Biochemist: The target is a YlxR family protein from an unclassified Eggerthella: MEKRTKQRTCIECRKACQKGELIRIVRTPDGQVEYDPSGKANGRGAYLCSLACLEKALQTHKLDKALRMKVNEEDNERIAQEVMSAVLD

The starting nanobody, numbered sequentially like the target, is: QVQLQESGGGLVQAGGSLRLSCAASAANFSIFLMGWYRQAPGKERAAAAAASEGGYTYAADSVKGRFTISRDNAKNTVYLQMNSLKPEDTAVYYCAAHVLGRRSERYWGQGTQVTVSS

Modelled complex:
């Protein structure tokens, strides 16, 4: 079987990218919002192609609609910290 | 393509302060996550602080409350205000620019030495 490249659309800029190159933010089954660096966490996912797109999506509340939950400012700050920490490693 | 020039390092007594600057030569400074890394003798280079264009900041636990990063996008410059310095902060400090959305792409300055004496 040939392996297929999975693609997802960035919720901010609407560009399609390879899934492994995207930032995944997930709504977990227990209702938490988290950065998912593995891509394997259970839950509804939203994808961003870059930190810049993530920041715009956080500031304009696009994650609320994408994850079907309210994402508050404490969540925004935590998500940004998690993603920046991962980018810096 | 991107050139980074650090300044402001030097010798300072414990408890003192220094302010590092990093001037970037880049066509589109706003797309970068700008950061400061440090490498102490015998250690691996590690992130100390970072600032995005949108105003989010990161600081490593070891420097939280003591180091403050800021950026002036109009001047293509990022700053690291270092207060309450400890001998453990002795390191070469490197400015870094990360291309947003390209996790492997990173540009480095030449580094500036910070030495904190007890």
């Amino acid at each position: 079987m040939e392996k297929r490249t999975k693609q997802r659309t960035c919720i901010e800029c609407r560009k399609a990218c390879q899934k492994g190159e995207l930032i995944r933010i997930v709504r977990t089954p227990d209702g938490q919002v988290e950065y998912d660096p593995s891509g394997k966490a259970n839950g509804r996912g939203a994808y961003l192609c870059s930190l810049a797109c993530l920041e715009k999506a956080l500031q304009t509340h696009k994650l609320d609609k994408a994850l079907r939950m309210k994402v508050n400012e404490e969540d925004n700050e935590r998500i940004a910290q998690e993603v920046m920490s991962a980018v810096l490693d | 393509q991107v050139q980074l020039q650090e300044s402001g390092g030097g010798l300072v007594q414990a408890g003192g302060s220094l302010r590092l600057s990093c001037a970037a030569s880049a066509a589109n400074f706003s797309i970068f996550l700008m950061g400061w890394y440090r490498q102490a003798p015998g250690k691996e280079r590690a992130a100390a602080a970072a600032a995005s264009e949108g105003g989010y900041t990161y600081a490593a636990d070891s420097v939280k409350g003591r180091f403050t990063i800021s950026r002036d996008n109009a001047k293509n410059t990022v700053y690291l205000q270092m207060n309450s310095l400890k001998p453990e902060d002795t390191a070469v400090y490197y400015c870094a620019a990360h291309v947003l959305g390209r996790r492997s792409e990173r540009y480095w300055g030449q580094g500036t030495q910070v030495t904190v004496s007890s």

Structural biologist: Nothing here has been made or tested; structures and binding effects are all predictions.

Biochemist: Does p.Gly101Val weaken or strengthen the nanobody's grip?

Structural biologist: Neither; the predicted grip is essentially unchanged. In CDR3, glycine only grazes the target's Cys49 and Ser50, and valine finds no lasting partner. Glycine stays.

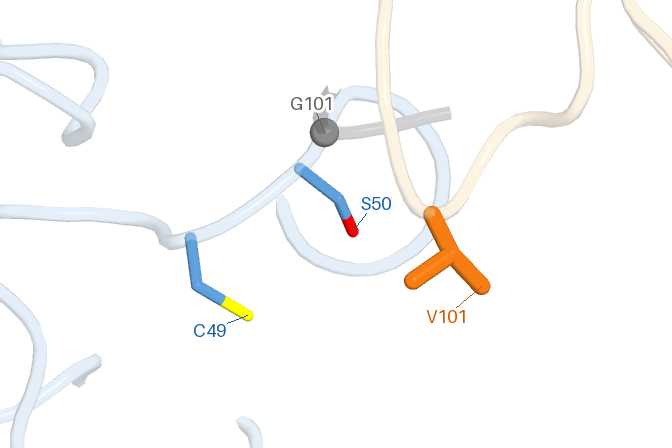
The p.Gly101Val site near target Cys49 and Ser50, with the old side chain gray, the new one orange and target residues blue. In every panel, a dashed line is a polar contact in that particular model; the text goes by what most predictions agree on, which may be fewer bonds.

Biochemist: Is p.Ser30Pro bad news for binding?

Structural biologist: No, good news: predicted binding rises, and this becomes the parent sequence. Neither residue holds a target contact, so proline may act by stiffening CDR1. Elsewhere, binder Glu53 escapes a like-charge encounter with target Glu55, although binder Thr57 loses its backbone hydrogen bond to target Gln81.

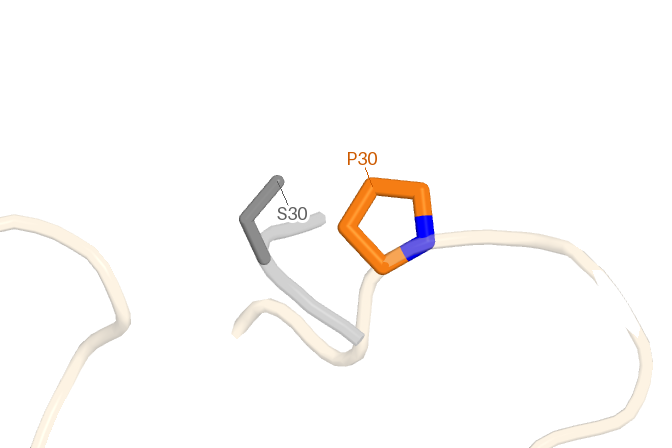
The p.Ser30Pro site, with no target residue close enough to draw.

Biochemist: Does the p.Gly54Tyr variant lose or gain affinity?

Structural biologist: Neither, by prediction. This CDR2 glycine hydrogen-bonds through its backbone to target Glu55 and Gln59; tyrosine instead rests against Ala52, Glu55 and Lys56. The trade looks even, and glycine remains.

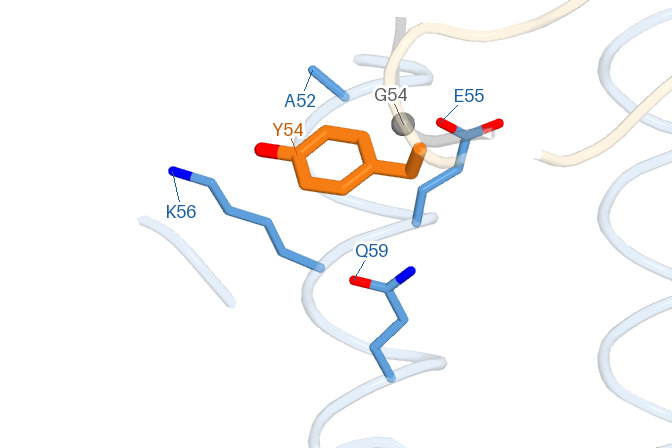
The p.Gly54Tyr site with target Ala52, Glu55, Lys56 and Gln59.

Biochemist: Does p.Gly54Asp/p.Thr57Ala/p.Arg103Lys weaken binding?

Structural biologist: Yes, in the model, so it is dropped. Binder Ala57 gains a backbone bond to target Gln81, and binder Lys103 settles against target Val87. But the new aspartate loses glycine's bond to target Glu55 and puts a negative charge beside it. Repulsion is plausible, though no mutation is isolated.

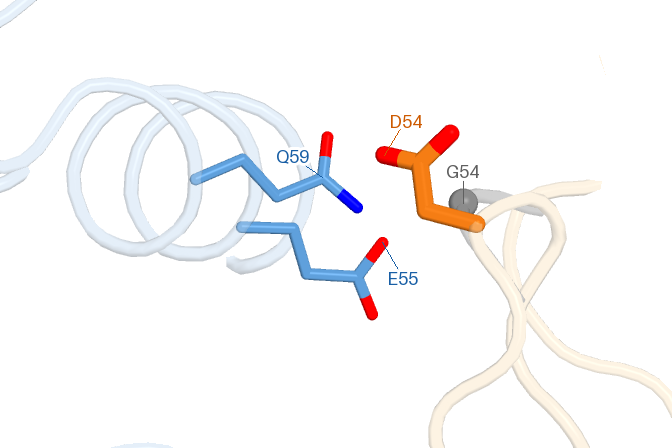
The p.Gly54Asp site with target Glu55 and Gln59.

Biochemist: If the parent sequence acquires p.Glu53Asn/p.Thr57Leu/p.Arg103Met, which way does binding move?

Structural biologist: Probably nowhere; the prediction stays flat, and the parent sequence stands. Binder position 53 still just brushes target Glu55, position 57 gains the backbone bond to target Gln81, and position 103 loses a faint touch on target Val87.

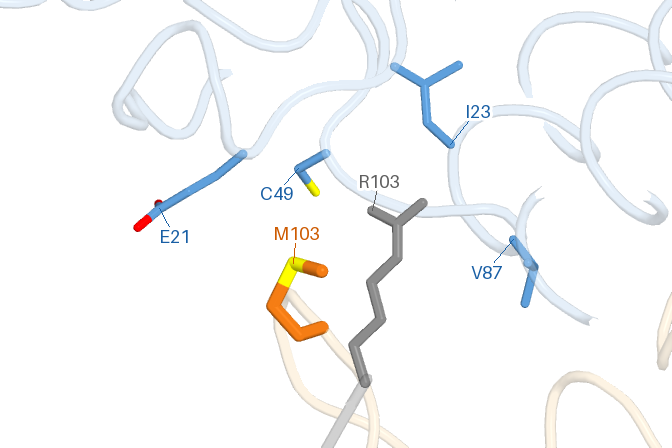
The p.Arg103Met site with target Glu21, Ile23, Cys49 and Val87.

Biochemist: True or false: p.Leu33Gly strengthens binding.

Structural biologist: False; predicted binding gets far weaker. This CDR1 leucine nestles among target Leu51, Met84, Val87 and Leu88. Glycine reaches none of them, presumably leaving a hole in a hydrophobic patch. Leucine stays.

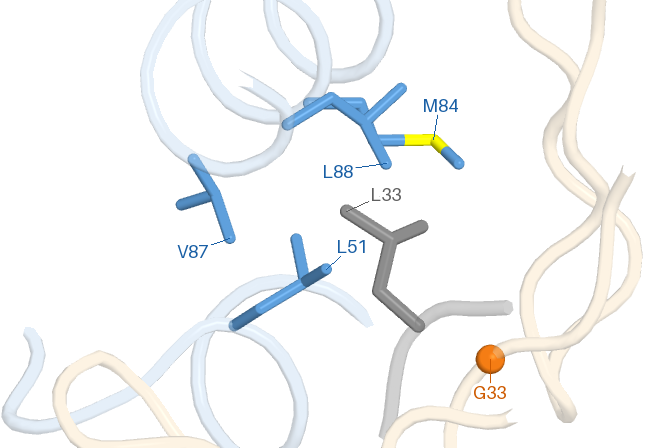
The p.Leu33Gly site with target Leu51, Met84, Val87 and Leu88.

Biochemist: Does p.Tyr56Gln loosen or tighten the grip?

Structural biologist: It loosens it in the model, so tyrosine is kept. The CDR2 ring lies across target Glu55, Leu58, Glu77, Ala80 and Met84, while glutamine retains only Glu55 and Met84. A slim, polar side chain apparently cannot cover that helical surface.

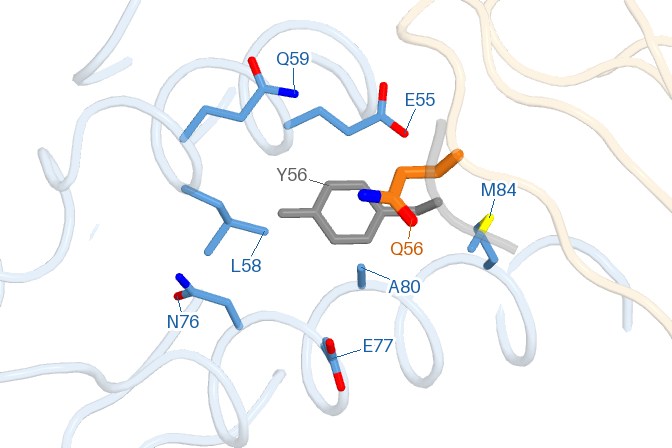
The p.Tyr56Gln site with target Glu55, Leu58, Glu77, Ala80 and Met84.

Biochemist: Is p.His98Trp bad news?

Structural biologist: Yes, predicted binding suffers, and histidine stays. Both CDR3 rings touch target Val87 and Leu88, but with tryptophan, binder Leu33 loses contact with Leu88. The larger ring may crowd its neighbor.

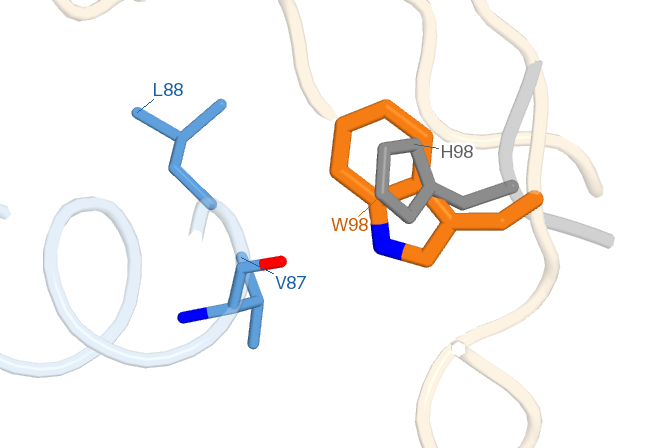
The p.His98Trp site with target Val87 and Leu88, the old binder laid onto the new pose.

Biochemist: Does p.Arg106Asn lose or gain affinity?

Structural biologist: Neither gain nor loss is predicted. The CDR3 arginine hydrogen-bonds to the backbone of target Leu88, whereas asparagine holds nothing steadily. That bond seems dispensable, though arginine remains.

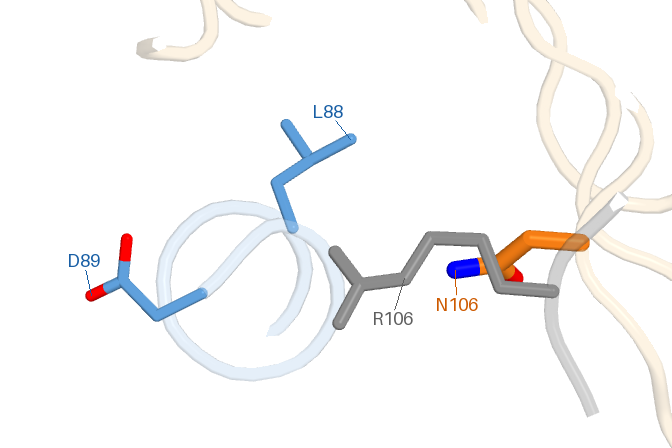
The p.Arg106Asn site with target Leu88 and Asp89.

Biochemist: Does p.Phe32Trp weaken binding?

Structural biologist: No, computed binding looks unaffected. In CDR1, phenylalanine skims target Leu51; tryptophan leans on Leu51 and Ala52 and hydrogen-bonds to Glu55. Meanwhile, binder Arg106 loses its bond to target Leu88. The added contacts bring no net benefit, so phenylalanine stays.

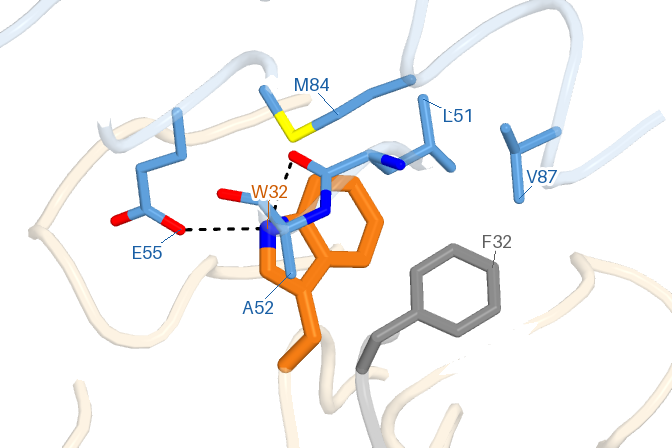
The p.Phe32Trp site with target Leu51, Ala52 and Glu55.

Biochemist: Suppose the parent sequence acquires p.Leu33Tyr. Where does binding go?

Structural biologist: Steeply downward, by prediction, so leucine is retained. Tyrosine still meets target Leu51, Met84 and Leu88 but misses Val87. Since glycine also fares badly, this spot seems to need leucine's size and branched, nonpolar shape.

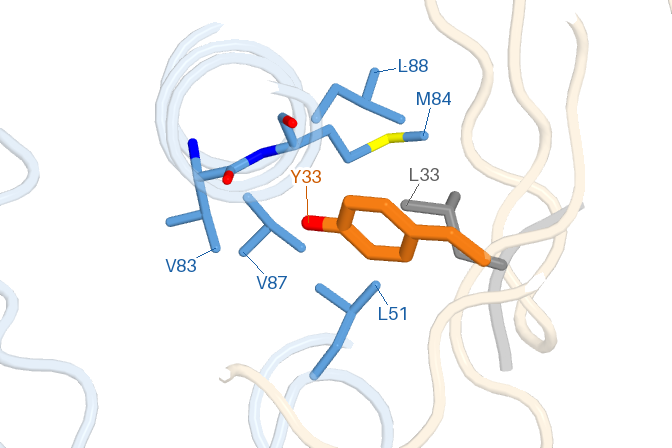
The p.Leu33Tyr site with target Leu51, Met84, Val87 and Leu88.

Biochemist: True or false: p.His98Arg strengthens binding.

Structural biologist: False; modelled binding is essentially unchanged, and histidine remains. Arginine swaps ring contacts with target Val87 and Leu88 for a hydrogen bond to Val87's backbone. That may offset binder Leu33 slipping off target Met84 and Val87.

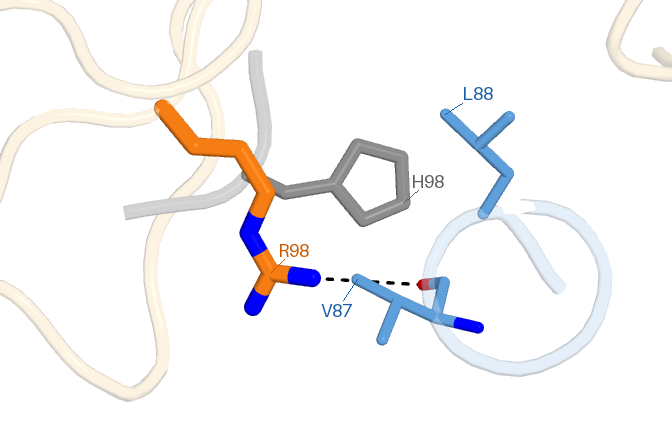
The p.His98Arg site with target Val87 and Leu88.

Biochemist: Does p.Tyr58Val weaken or strengthen the grip?

Structural biologist: It strengthens the predicted grip, and valine joins Pro30 in the parent sequence. Tyrosine in CDR2 covers target Met84, Ser85 and Leu88; valine sits against Gln81 and Met84. Binder Ser52 now reaches target Met84, and binder Thr57 regains its backbone bond to target Gln81. Removing the ring may let the loop settle closer.

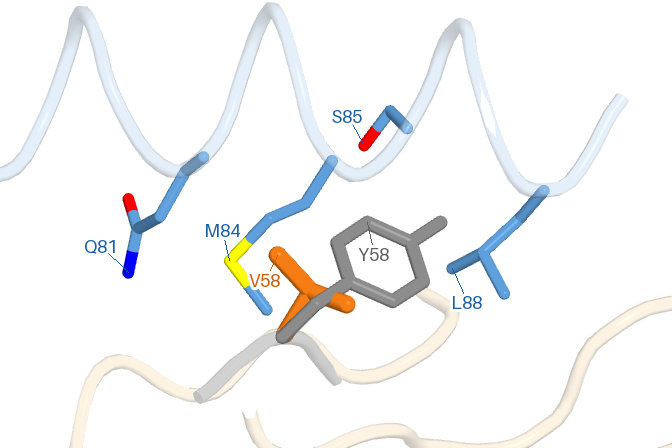
The p.Tyr58Val site with target Gln81, Met84, Ser85 and Leu88.

Biochemist: Is p.Gly55Val/p.Tyr56Asn/p.Leu100His bad news?

Structural biologist: Yes, predicted binding suffers badly, and the variant is discarded. Binder Asn56 hydrogen-bonds to target Glu55 and touches Met84, but gives up Leu58, Glu77 and Ala80. Binder Val55 and His100 make no stable contacts. Losing the ring is the likely cause, echoing the glutamine variant, though the other mutations may contribute.

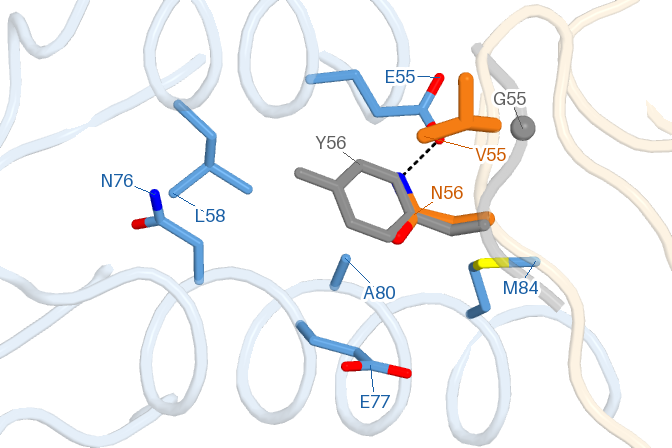
The p.Gly55Val/p.Tyr56Asn sites with target Glu55, Leu58, Glu77, Ala80 and Met84.

Biochemist: Does p.Phe32Leu/p.Leu33Trp/p.Arg106Tyr lose or gain affinity?

Structural biologist: It loses a great deal of predicted affinity and is set aside. Of leucine's partners on the target, binder Trp33 keeps only Leu88, and binder His98 comes away from target Val87 and Leu88. Binder Leu32 and Tyr106 offer little contact. Excess bulk at position 33 would fit the tyrosine result, but is not isolated here.

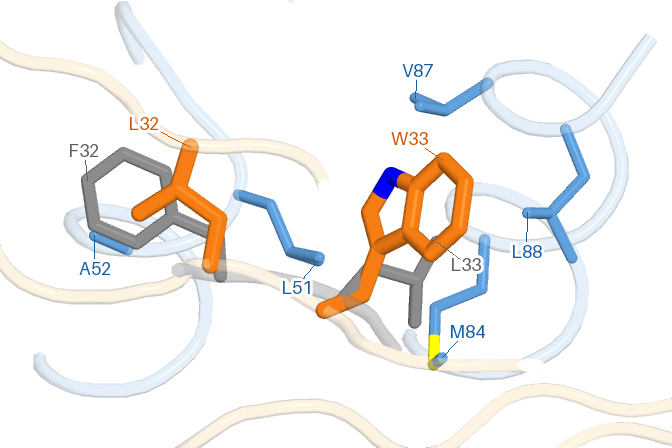
The p.Phe32Leu/p.Leu33Trp sites with target Leu51, Ala52, Met84, Val87 and Leu88.

Biochemist: Does p.Glu53Asp/p.Val58Leu/p.Arg103Pro weaken binding?

Structural biologist: No, predicted binding holds level, and the parent sequence is unchanged. Binder Leu58 keeps target Gln81 and Met84 and adds Ser85, while binder Pro103 forfeits arginine's hydrogen bond to the backbone of target Asp89. Binder Asp53 remains marginal, and binder Tyr56 loses target Met84. Gains and losses may cancel.

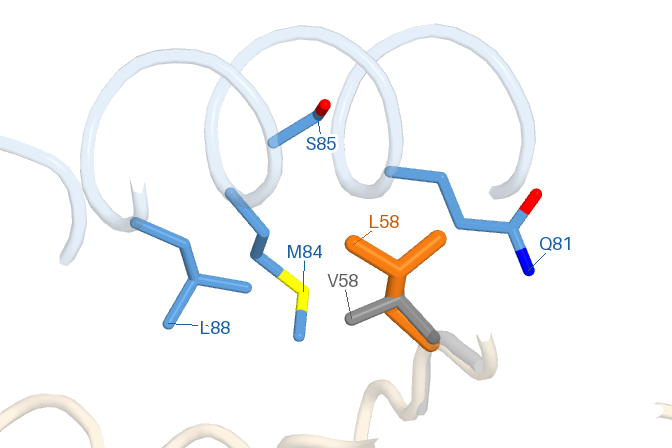
The p.Val58Leu site with target Gln81, Met84, Ser85 and Leu88.

Biochemist: If the parent sequence takes on p.His98Phe/p.Leu100Glu/p.Ser104Ile, which way does binding move?

Structural biologist: Upward, the model suggests, and all three are carried forward. Binder Phe98 keeps histidine's contacts with target Val87 and Leu88, perhaps suiting them as a nonpolar ring smaller than tryptophan's. Binder Glu100 grazes target Cys49 and Ser50, and binder Ile104 has no steady partner. Binder Phe32 shifts from target Ala52 to Val87, while binder Leu33 loses target Leu51. No single mutation can take the credit.

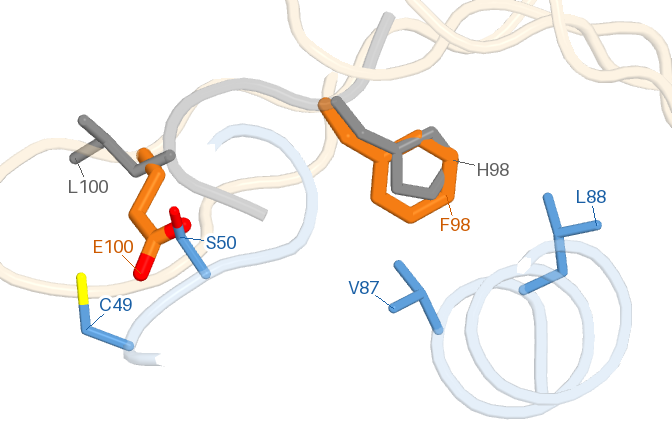
The p.His98Phe/p.Leu100Glu sites with target Cys49, Ser50, Val87 and Leu88.

Biochemist: True or false: p.Arg102Gly strengthens binding.

Structural biologist: False; predicted binding is essentially unchanged. Neither residue engages the target from this CDR3 position, and arginine stays.

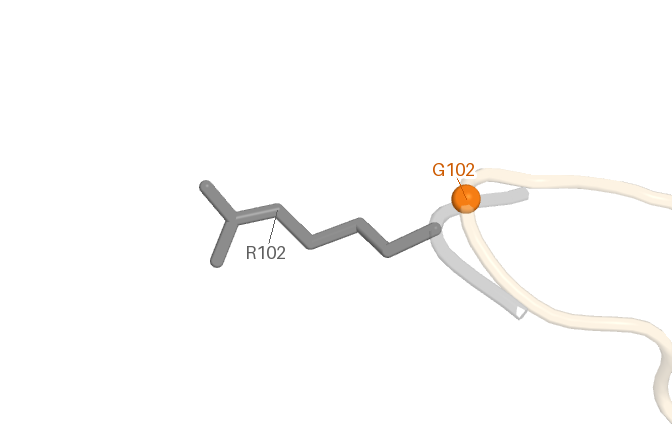
The p.Arg102Gly site, with no target residue near enough to draw.

Biochemist: Which design is best overall?

Structural biologist: The one carrying p.Ser30Pro/p.Tyr58Val/p.His98Phe/p.Leu100Glu/p.Ser104Ile, predicted to bind far better than the start, with a confidently modelled interface: QVQLQESGGGLVQAGGSLRLSCAASAANFPIFLMGWYRQAPGKERAAAAAASEGGYTVAADSVKGRFTISRDNAKNTVYLQMNSLKPEDTAVYYCAAFVEGRRIERYWGQGTQVTVSS

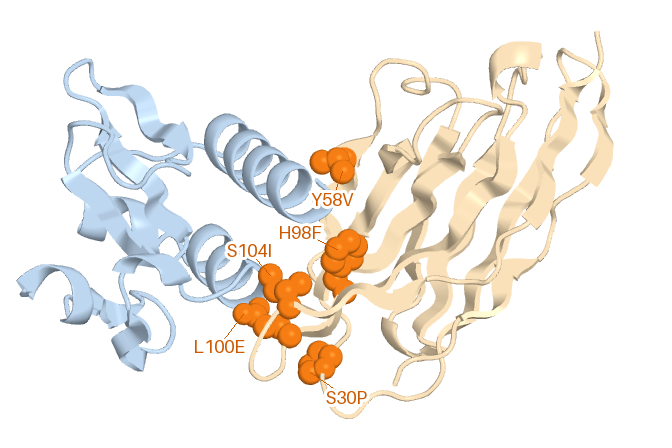
The final complex, target pale blue and binder pale orange, with side chains that differ from the start as orange spheres.

Biochemist: What does this target want from a binder?

Structural biologist: The predictions favor close-fitting, nonpolar cover for its Leu51, Met84, Val87 and Leu88. Binder Leu33 is central, flanked by Phe32 and Phe98, while framework Tyr37 and Ala47, with Ala50 in CDR2, surround target Leu88. They also favor tyrosine at binder position 56, a compact aliphatic residue at 58 and proline at 30. Binder Ser52 and Gly54 supply hydrogen bonds to target Glu55, and binder Thr57 bonds to target Gln81.

On the binder, they argue against glycine or large rings at 33, polar amides at 56, tryptophan at 98 and, less certainly, a negative charge at 54. Positions 101 to 103 and 106 appear tolerant, and extra contacts alone do not guarantee better predicted binding.